# Reshaping a minibinder for a Spirochaetota DUF192 protein

A tryptophan, with its broad double ring, sat in a strand running through the binding site on the target, a DUF192 domain-containing protein from a Spirochaetota bacterium. Facing it was a 71-residue minibinder. All structures and outcomes here were computed from predicted interfaces, and none was measured.

Target sequence: MELNRNLMLRTRYSLIFLFIITIFSCTGSMEKITLQIGKSIYVVEVARTPEERQKGLMDRKEIPDKTGMLFVFENDRKLTFWMKNTHVPLSIAYISSAGIIKEIHDMEPESLAPVPSVHFVRYALELPKGAFQKEGLKEGDRITLPEGIFAP

Starting binder: MSEEKKKEIYEEFMEEVKGKGEFHLIDDEFFEAVKKFIKKYGLKGVDELLEALEAVNPELYEQWKDVLKKV

Structure prediction before any mutation:
Amino acid sequence: MELNRNLMLRTRYSLIFLFIITIFSCTGSMEKITLQIGKSIYVVEVARTPEERQKGLMDRKEIPDKTGMLFVFENDRKLTFWMKNTHVPLSIAYISSAGIIKEIHDMEPESLAPVPSVHFVRYALELPKGAFQKEGLKEGDRITLPEGIFAP
Amino acid sequence: MSEEKKKEIYEEFMEEVKGKGEFHLIDDEFFEAVKKFIKKYGLKGVDELLEALEAVNPELYEQWKDVLKKV
Repeated sequence: MELNRNLMLRTRYSLIFLFIITIFSCTGSMEKITLQIGKSIYVVEVARTPEERQKGLMDRKEIPDKTGMLFVFENDRKLTFWMKNTHVPLSIAYISSAGIIKEIHDMEPESLAPVPSVHFVRYALELPKGAFQKEGLKEGDRITLPEGIFAP
Repeated sequence: MSEEKKKEIYEEFMEEVKGKGEFHLIDDEFFEAVKKFIKKYGLKGVDELLEALEAVNPELYEQWKDVLKKV
């Protein structure tokens, strides 16, 4: 009788622990998509939730060539990014709901300077510093975004 | 405010901003954190925070003065 009670308690804790691990595993993945960025195909992570957008590329030791992060918003708005705890040099494009690059800004590692958008935009795209120019893109050019990108 | 108080406010603000650095995007959550800091230290408003920033780190003050005035 006492042995069965102890076994039940151990089983109960094991199930709770497994459930917690499973929950963390399910919430740890970031969506990835491919984008045609000028001459090349980039693989970008997609930041949709407030938590994902706030984390961004912070604490990354490197960002591979032809990778980046696309930030997706529910509404057009003015955005302000900064490079706190961001160790790799980046360029950011502020992109309208129509996929038009409105602004491109270069950002230095660890800078605390705010990088505000002038325009109301729907997306921000962070790539390795200089990637937009390397791929032949400039303000006014279009990025083709997958259909349904702003639907969770 | 005394120069000693300005330095204290500056150091505590930088610790708050750097130590809780889940703010890659400067949005309403960031501004609410600044408002809470202002209340915590009994500042009259963002102008006293800016006064401390200007006194201790004028370069950072110039970079942030327009953004922080939205608080």

That tryptophan was target W82. A binder loop spanning E22 to D27 ran alongside it, flanked by the binder's first and fourth helices. Each mutant was made from, and compared with, the parent sequence, meaning the best design up to that point.

Mutant 1. H24S shrank a loop histidine that nestled among target Q54, G56, M58, F71 and F81 and hydrogen-bonded to E126. The change was predicted to be harmless, but was not kept. Serine gave up the packing, preserved the backbone pairing with target Q54 and W82, and bonded to the backbone of R53 and Q54. Those polar contacts may have offset the loss.

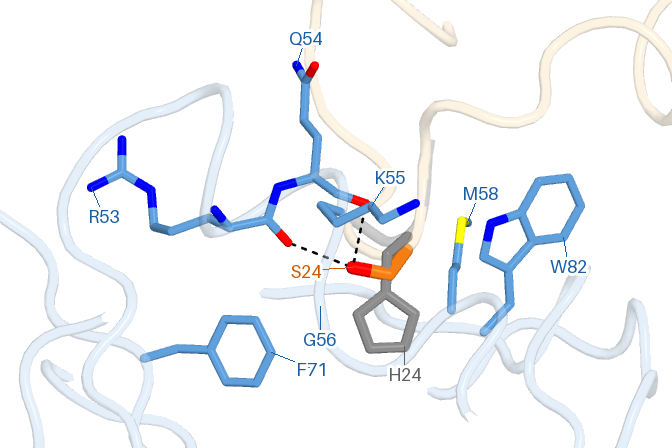
H24S near target R53, Q54 and W82, with the old side chain gray, the new one orange and target residues blue. Each close-up shows one of several predicted models, with close polar atoms joined by dashes; only those that persist from model to model count as bonds in the text.

Mutant 2. I26E/W64F changed a loop isoleucine lying against target T80, W82 and P114, and a fourth-helix tryptophan touching W82, L112 and P114. The pair scored below the parent sequence, and the binder could not be placed reliably. A charge on this greasy patch or a smaller ring could each have been responsible.

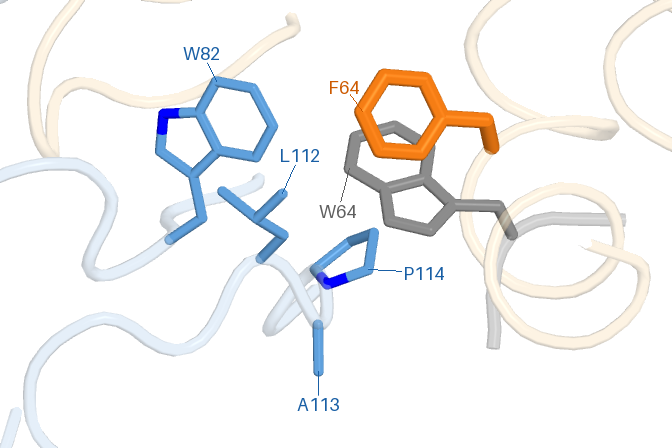
W64F beside target W82, L112, A113 and P114.

Mutant 3. W64Y altered only that tryptophan, which also hydrogen-bonded to the backbone of target L112. It underperformed in silico, with no dependable binding geometry. Tyrosine probably could not reproduce both the indole's broad surface and the placement of its hydrogen bond.

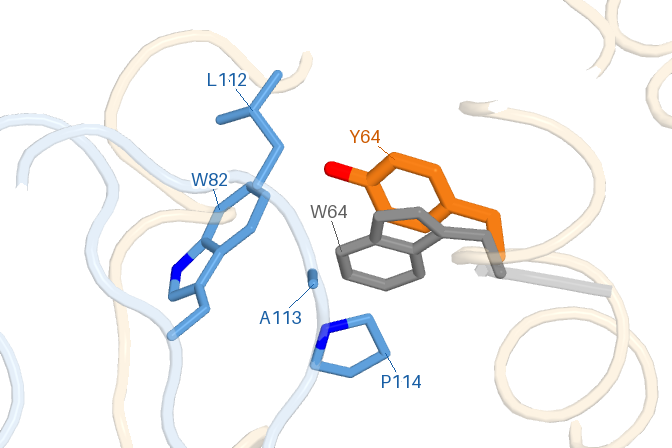
W64Y, laid onto the earlier design's pose, near target W82, L112 and P114.

Mutant 4. I26H put histidine in place of the isoleucine resting on target T80, W82 and P114. By the model, this mutant was less likely to bind. Its position on the target was uncertain, but a flat, polar ring plausibly suited the patch less than an aliphatic chain did.

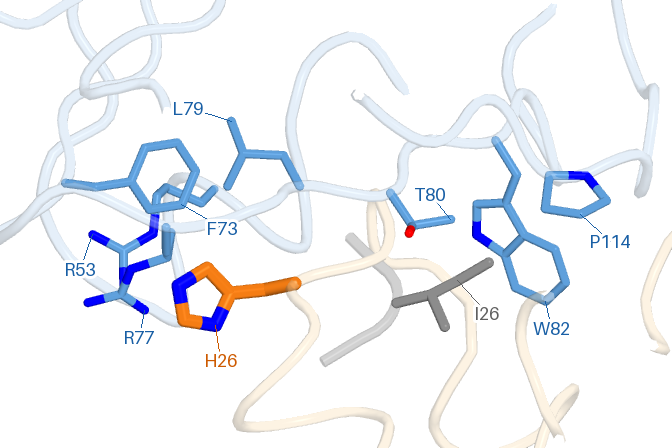
I26H with target T80, W82 and P114.

Mutant 5. K18R/L25D replaced a first-helix lysine touching target K84 and a loop leucine seated on F73 and F81. The combination was predicted to be harmful, and no trustworthy complex emerged. Burying aspartate against phenylalanines was a likely cost, although the arginine's part could not be separated out.

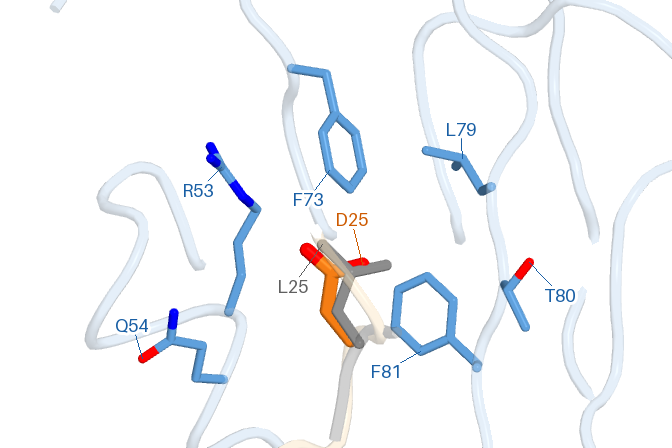
L25D near target Q54, F73 and F81.

Mutant 6. L25Y/L60F put rings at the leucine on target F73 and F81 and at a fourth-helix leucine on L112. It scored about level with the parent sequence, which stayed in place. Y25 kept its neighbors and added packing and a hydrogen bond with target R53. However, F60 found no lasting partner, and binder I26 and F30 came off W82, so gains and losses may have cancelled.

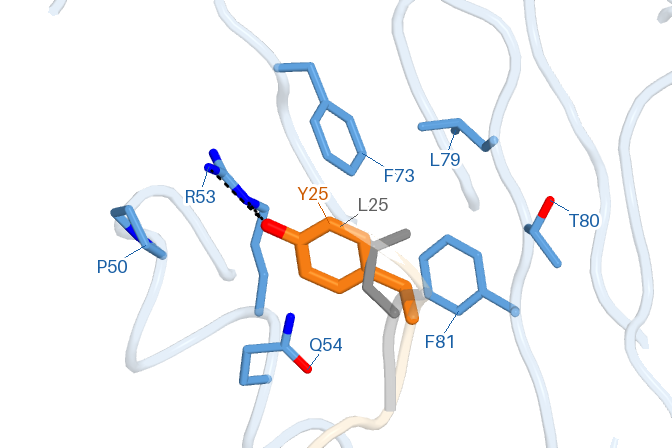
L25Y among target R53, Q54, F73 and F81.

Mutant 7. L25M gave the same seat on target F73 and F81 to methionine. This was predicted to be harmless, and the parent sequence was retained. M25 touched both rings and reached target R53, suggesting that the spot could accommodate another flexible hydrophobic chain.

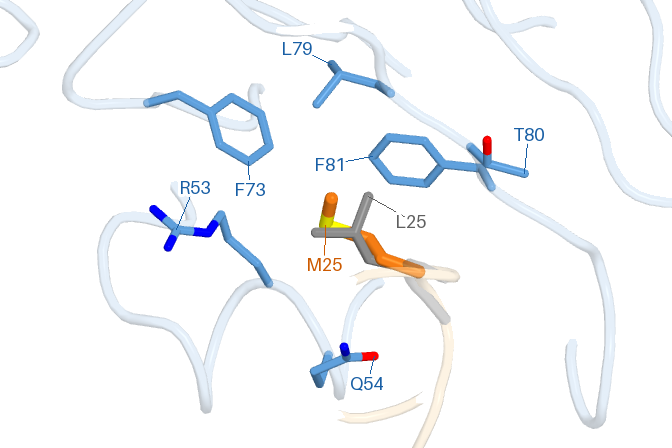
L25M alongside target R53, F73 and F81.

Mutant 8. D27K reversed the charge of a loop aspartate that hydrogen-bonded to target Q54. The mutant underperformed in silico and had no convincing placement. Lysine cannot accept a hydrogen bond through its charged side chain, which may explain the result.

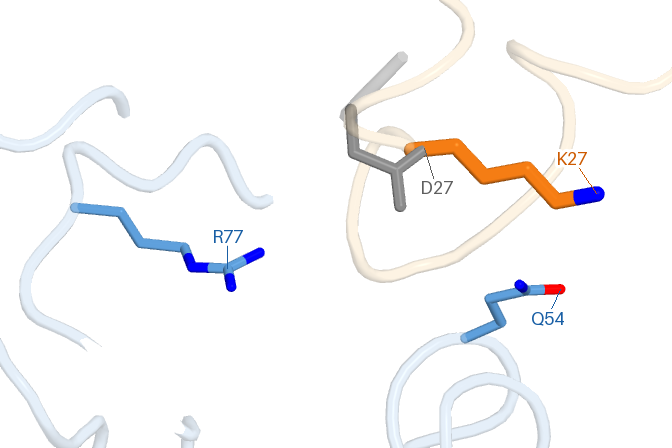
D27K with target Q54 and R77.

Mutant 9. K18L exchanged the lysine lying against target K84 for leucine. It outperformed the parent sequence in silico and was carried forward. L18 settled on target W82, while the backbone of binder G21 picked up a bond to K84. The gain probably came from separating like charges and putting a nonpolar chain on the indole.

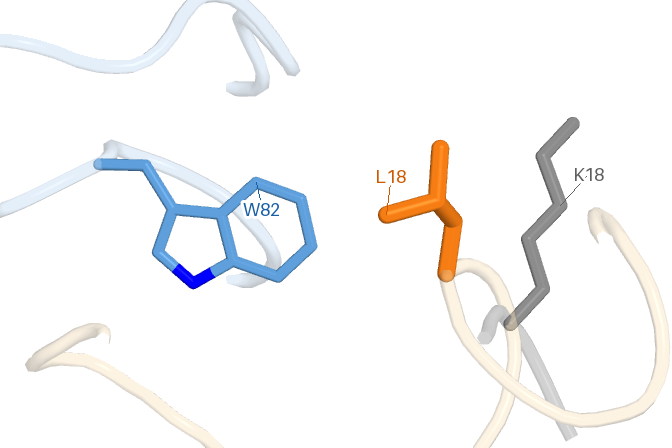
K18L beside target W82, with the old binder laid onto the new pose.

Mutant 10. H24N/L25F changed both the histidine reaching target F71 and E126 and the leucine on F73 and F81. The result was less likely to bind, by the model. N24 held its backbone pairing but lost F71 and E126, while F25 spread to target R77 and L79 and lost its backbone bond to Q54. Since serine and tyrosine had been tolerated at these respective positions, the contacts identified no clear culprit.

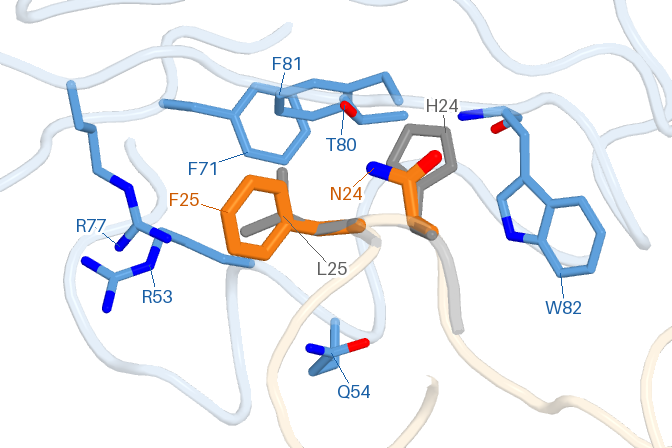
H24N/L25F amid target Q54, F71, R77, F81 and W82.

Mutant 11. G21A added a methyl group to the loop glycine whose backbone bonded to target K84. It scored far above the parent sequence and was kept alongside K18L. A21 retained that bond and leaned on target W82, and binder I26 regained a contact with P114. The methyl likely filled a small gap and may also have stiffened the loop.

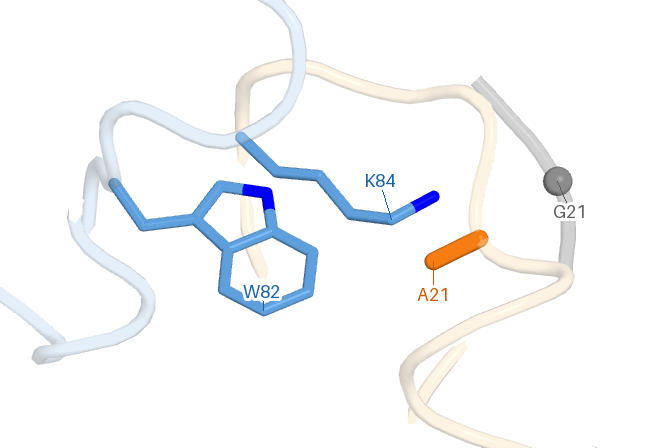
G21A next to target W82 and K84.

Mutant 12. L18W/L25H replaced the leucine on target W82 and the one on F73 and F81. Together the changes were predicted to be very harmful. W18 kept the same partners. H25 stayed on the phenylalanines, but its backbone bond moved from target Q54 to R53, and binder H24 lost part of its hold on Q54. Either extra bulk or a polar ring in a hydrophobic seat could have disturbed the fit.

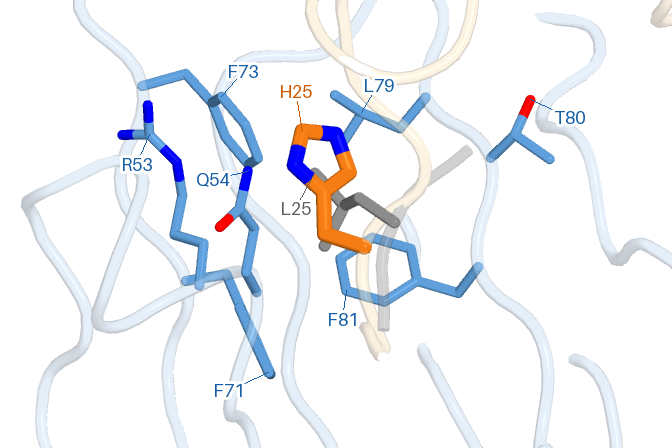
L25H near target R53, Q54, F73 and F81.

Mutant 13. F23I/I26L changed a loop phenylalanine touching target Q54 and W82, and the isoleucine on T80, W82 and P114. The pair was predicted to be helpful, and both changes joined the parent sequence. I23 rested on Q54 and L26 on T80 and W82, with their backbone bonds intact. Binder E22 gained a salt bridge to target K84, so the benefit may have come indirectly from a resettled loop. Neither change was tested alone.

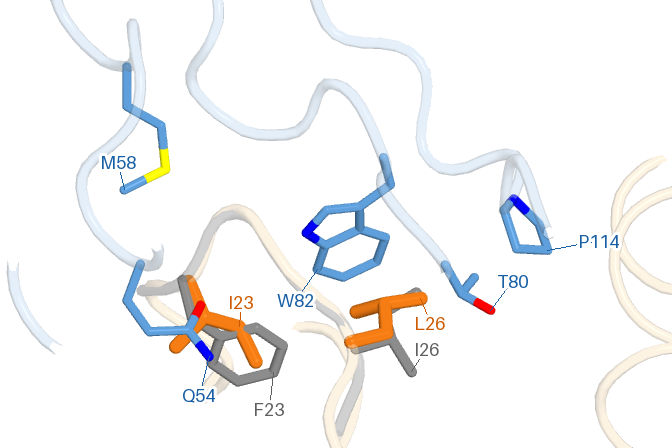
F23I/I26L with target Q54, T80, W82 and P114.

Mutant 14. L25E introduced an acid where leucine now touched target F73, L79 and F81. It scored below the parent sequence. E25 still met the phenylalanines but lost L79 and its backbone bond to Q54. These nonpolar surroundings presumably offered a carboxylate little in return for shedding water.

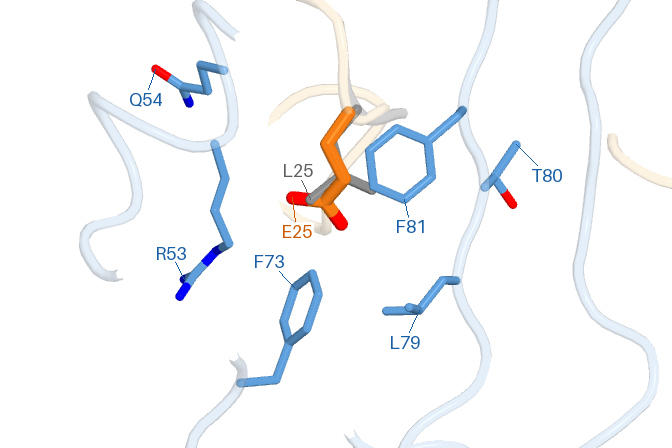
L25E beside target Q54, F73, L79 and F81.

Mutant 15. E22I replaced the glutamate that paired with target K84 and hydrogen-bonded to N85. By the model, binding became far less likely. Isoleucine only grazed target M58 and N85, and binder H24 and L25 lost contacts with Q54. The glutamate's polar links may therefore have helped position the neighboring stretch of loop.

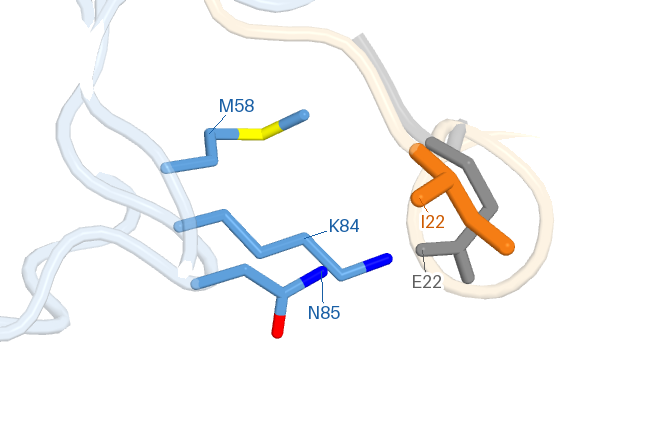
E22I near target M58, K84 and N85.

Mutant 16. L18H substituted histidine for the leucine that covered target W82 and bonded through its backbone to K84. It underperformed by a wide margin in silico. H18 still touched W82, but the K84 bond and some loop contacts with Q54 disappeared. A new salt bridge from binder D28 to target R77 did not compensate. Leucine's shape and nonpolar surface apparently mattered more than contact with the indole alone.

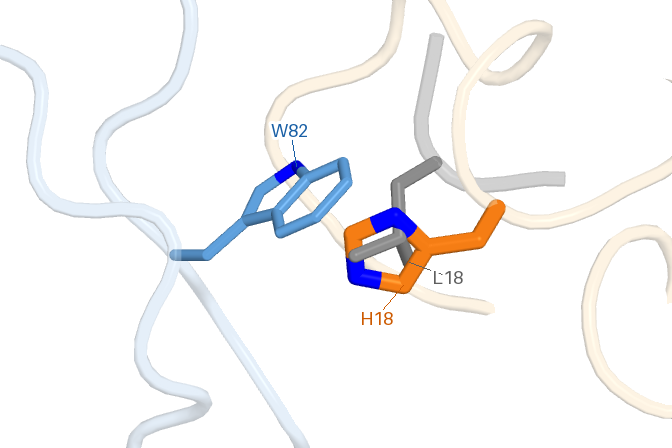
L18H next to target W82.

Mutant 17. K20E/L26N changed a first-helix lysine that just brushed target K84 and the leucine on T80 and W82. This mutant scored far below the parent sequence, with no reliable bound arrangement. A polar residue at position 26 was a plausible cause, in line with I26H, though K20E may have contributed.

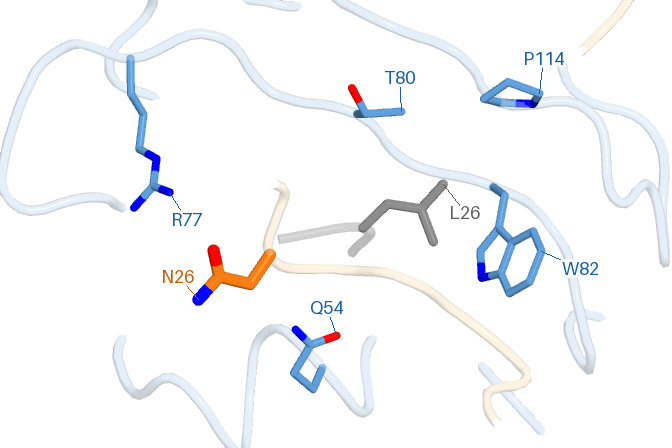
L26N, laid onto the earlier design's pose, near target T80, W82 and P114.

The best design was mutant 13, carrying K18L/G21A/F23I/I26L. It scored far above the starting binder, and its interface was predicted with confidence.

Final binder: MSEEKKKEIYEEFMEEVLGKAEIHLLDDEFFEAVKKFIKKYGLKGVDELLEALEAVNPELYEQWKDVLKKV

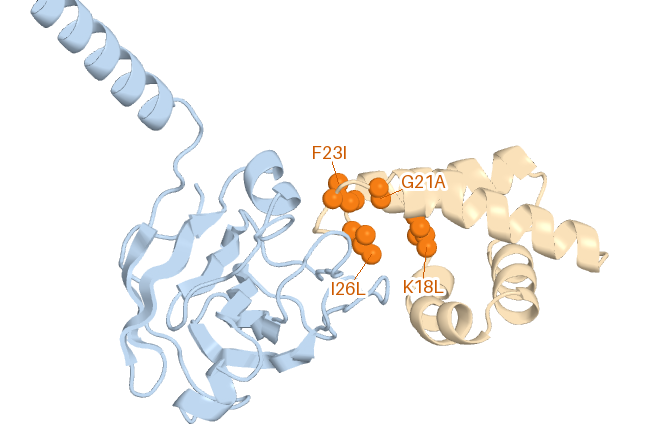
The final complex, with the target pale blue, the binder pale orange and the K18L/G21A/F23I/I26L side chains as orange spheres.

The predictions favored surrounding target W82 with nonpolar binder side chains: leucine at 18, alanine at 21, leucine or isoleucine at 26, and tryptophan at 64. They also favored a loop whose backbone, from positions 23 to 26, hydrogen-bonded to target Q54, T80 and W82. Within that loop, position 24 accepted histidine or serine, and position 25 suited leucine or methionine against target F73 and F81, with tyrosine tolerated in a paired change. Acids were preferred at the loop's edges, where binder E22 met target K84 and N85, and binder D27 met Q54.

The changes to avoid, by the model, were histidine at 18, an acid at 25, polar side chains at 26, smaller rings at 64, and trading the acids at 22 and 27 for a hydrophobic and a basic residue, respectively.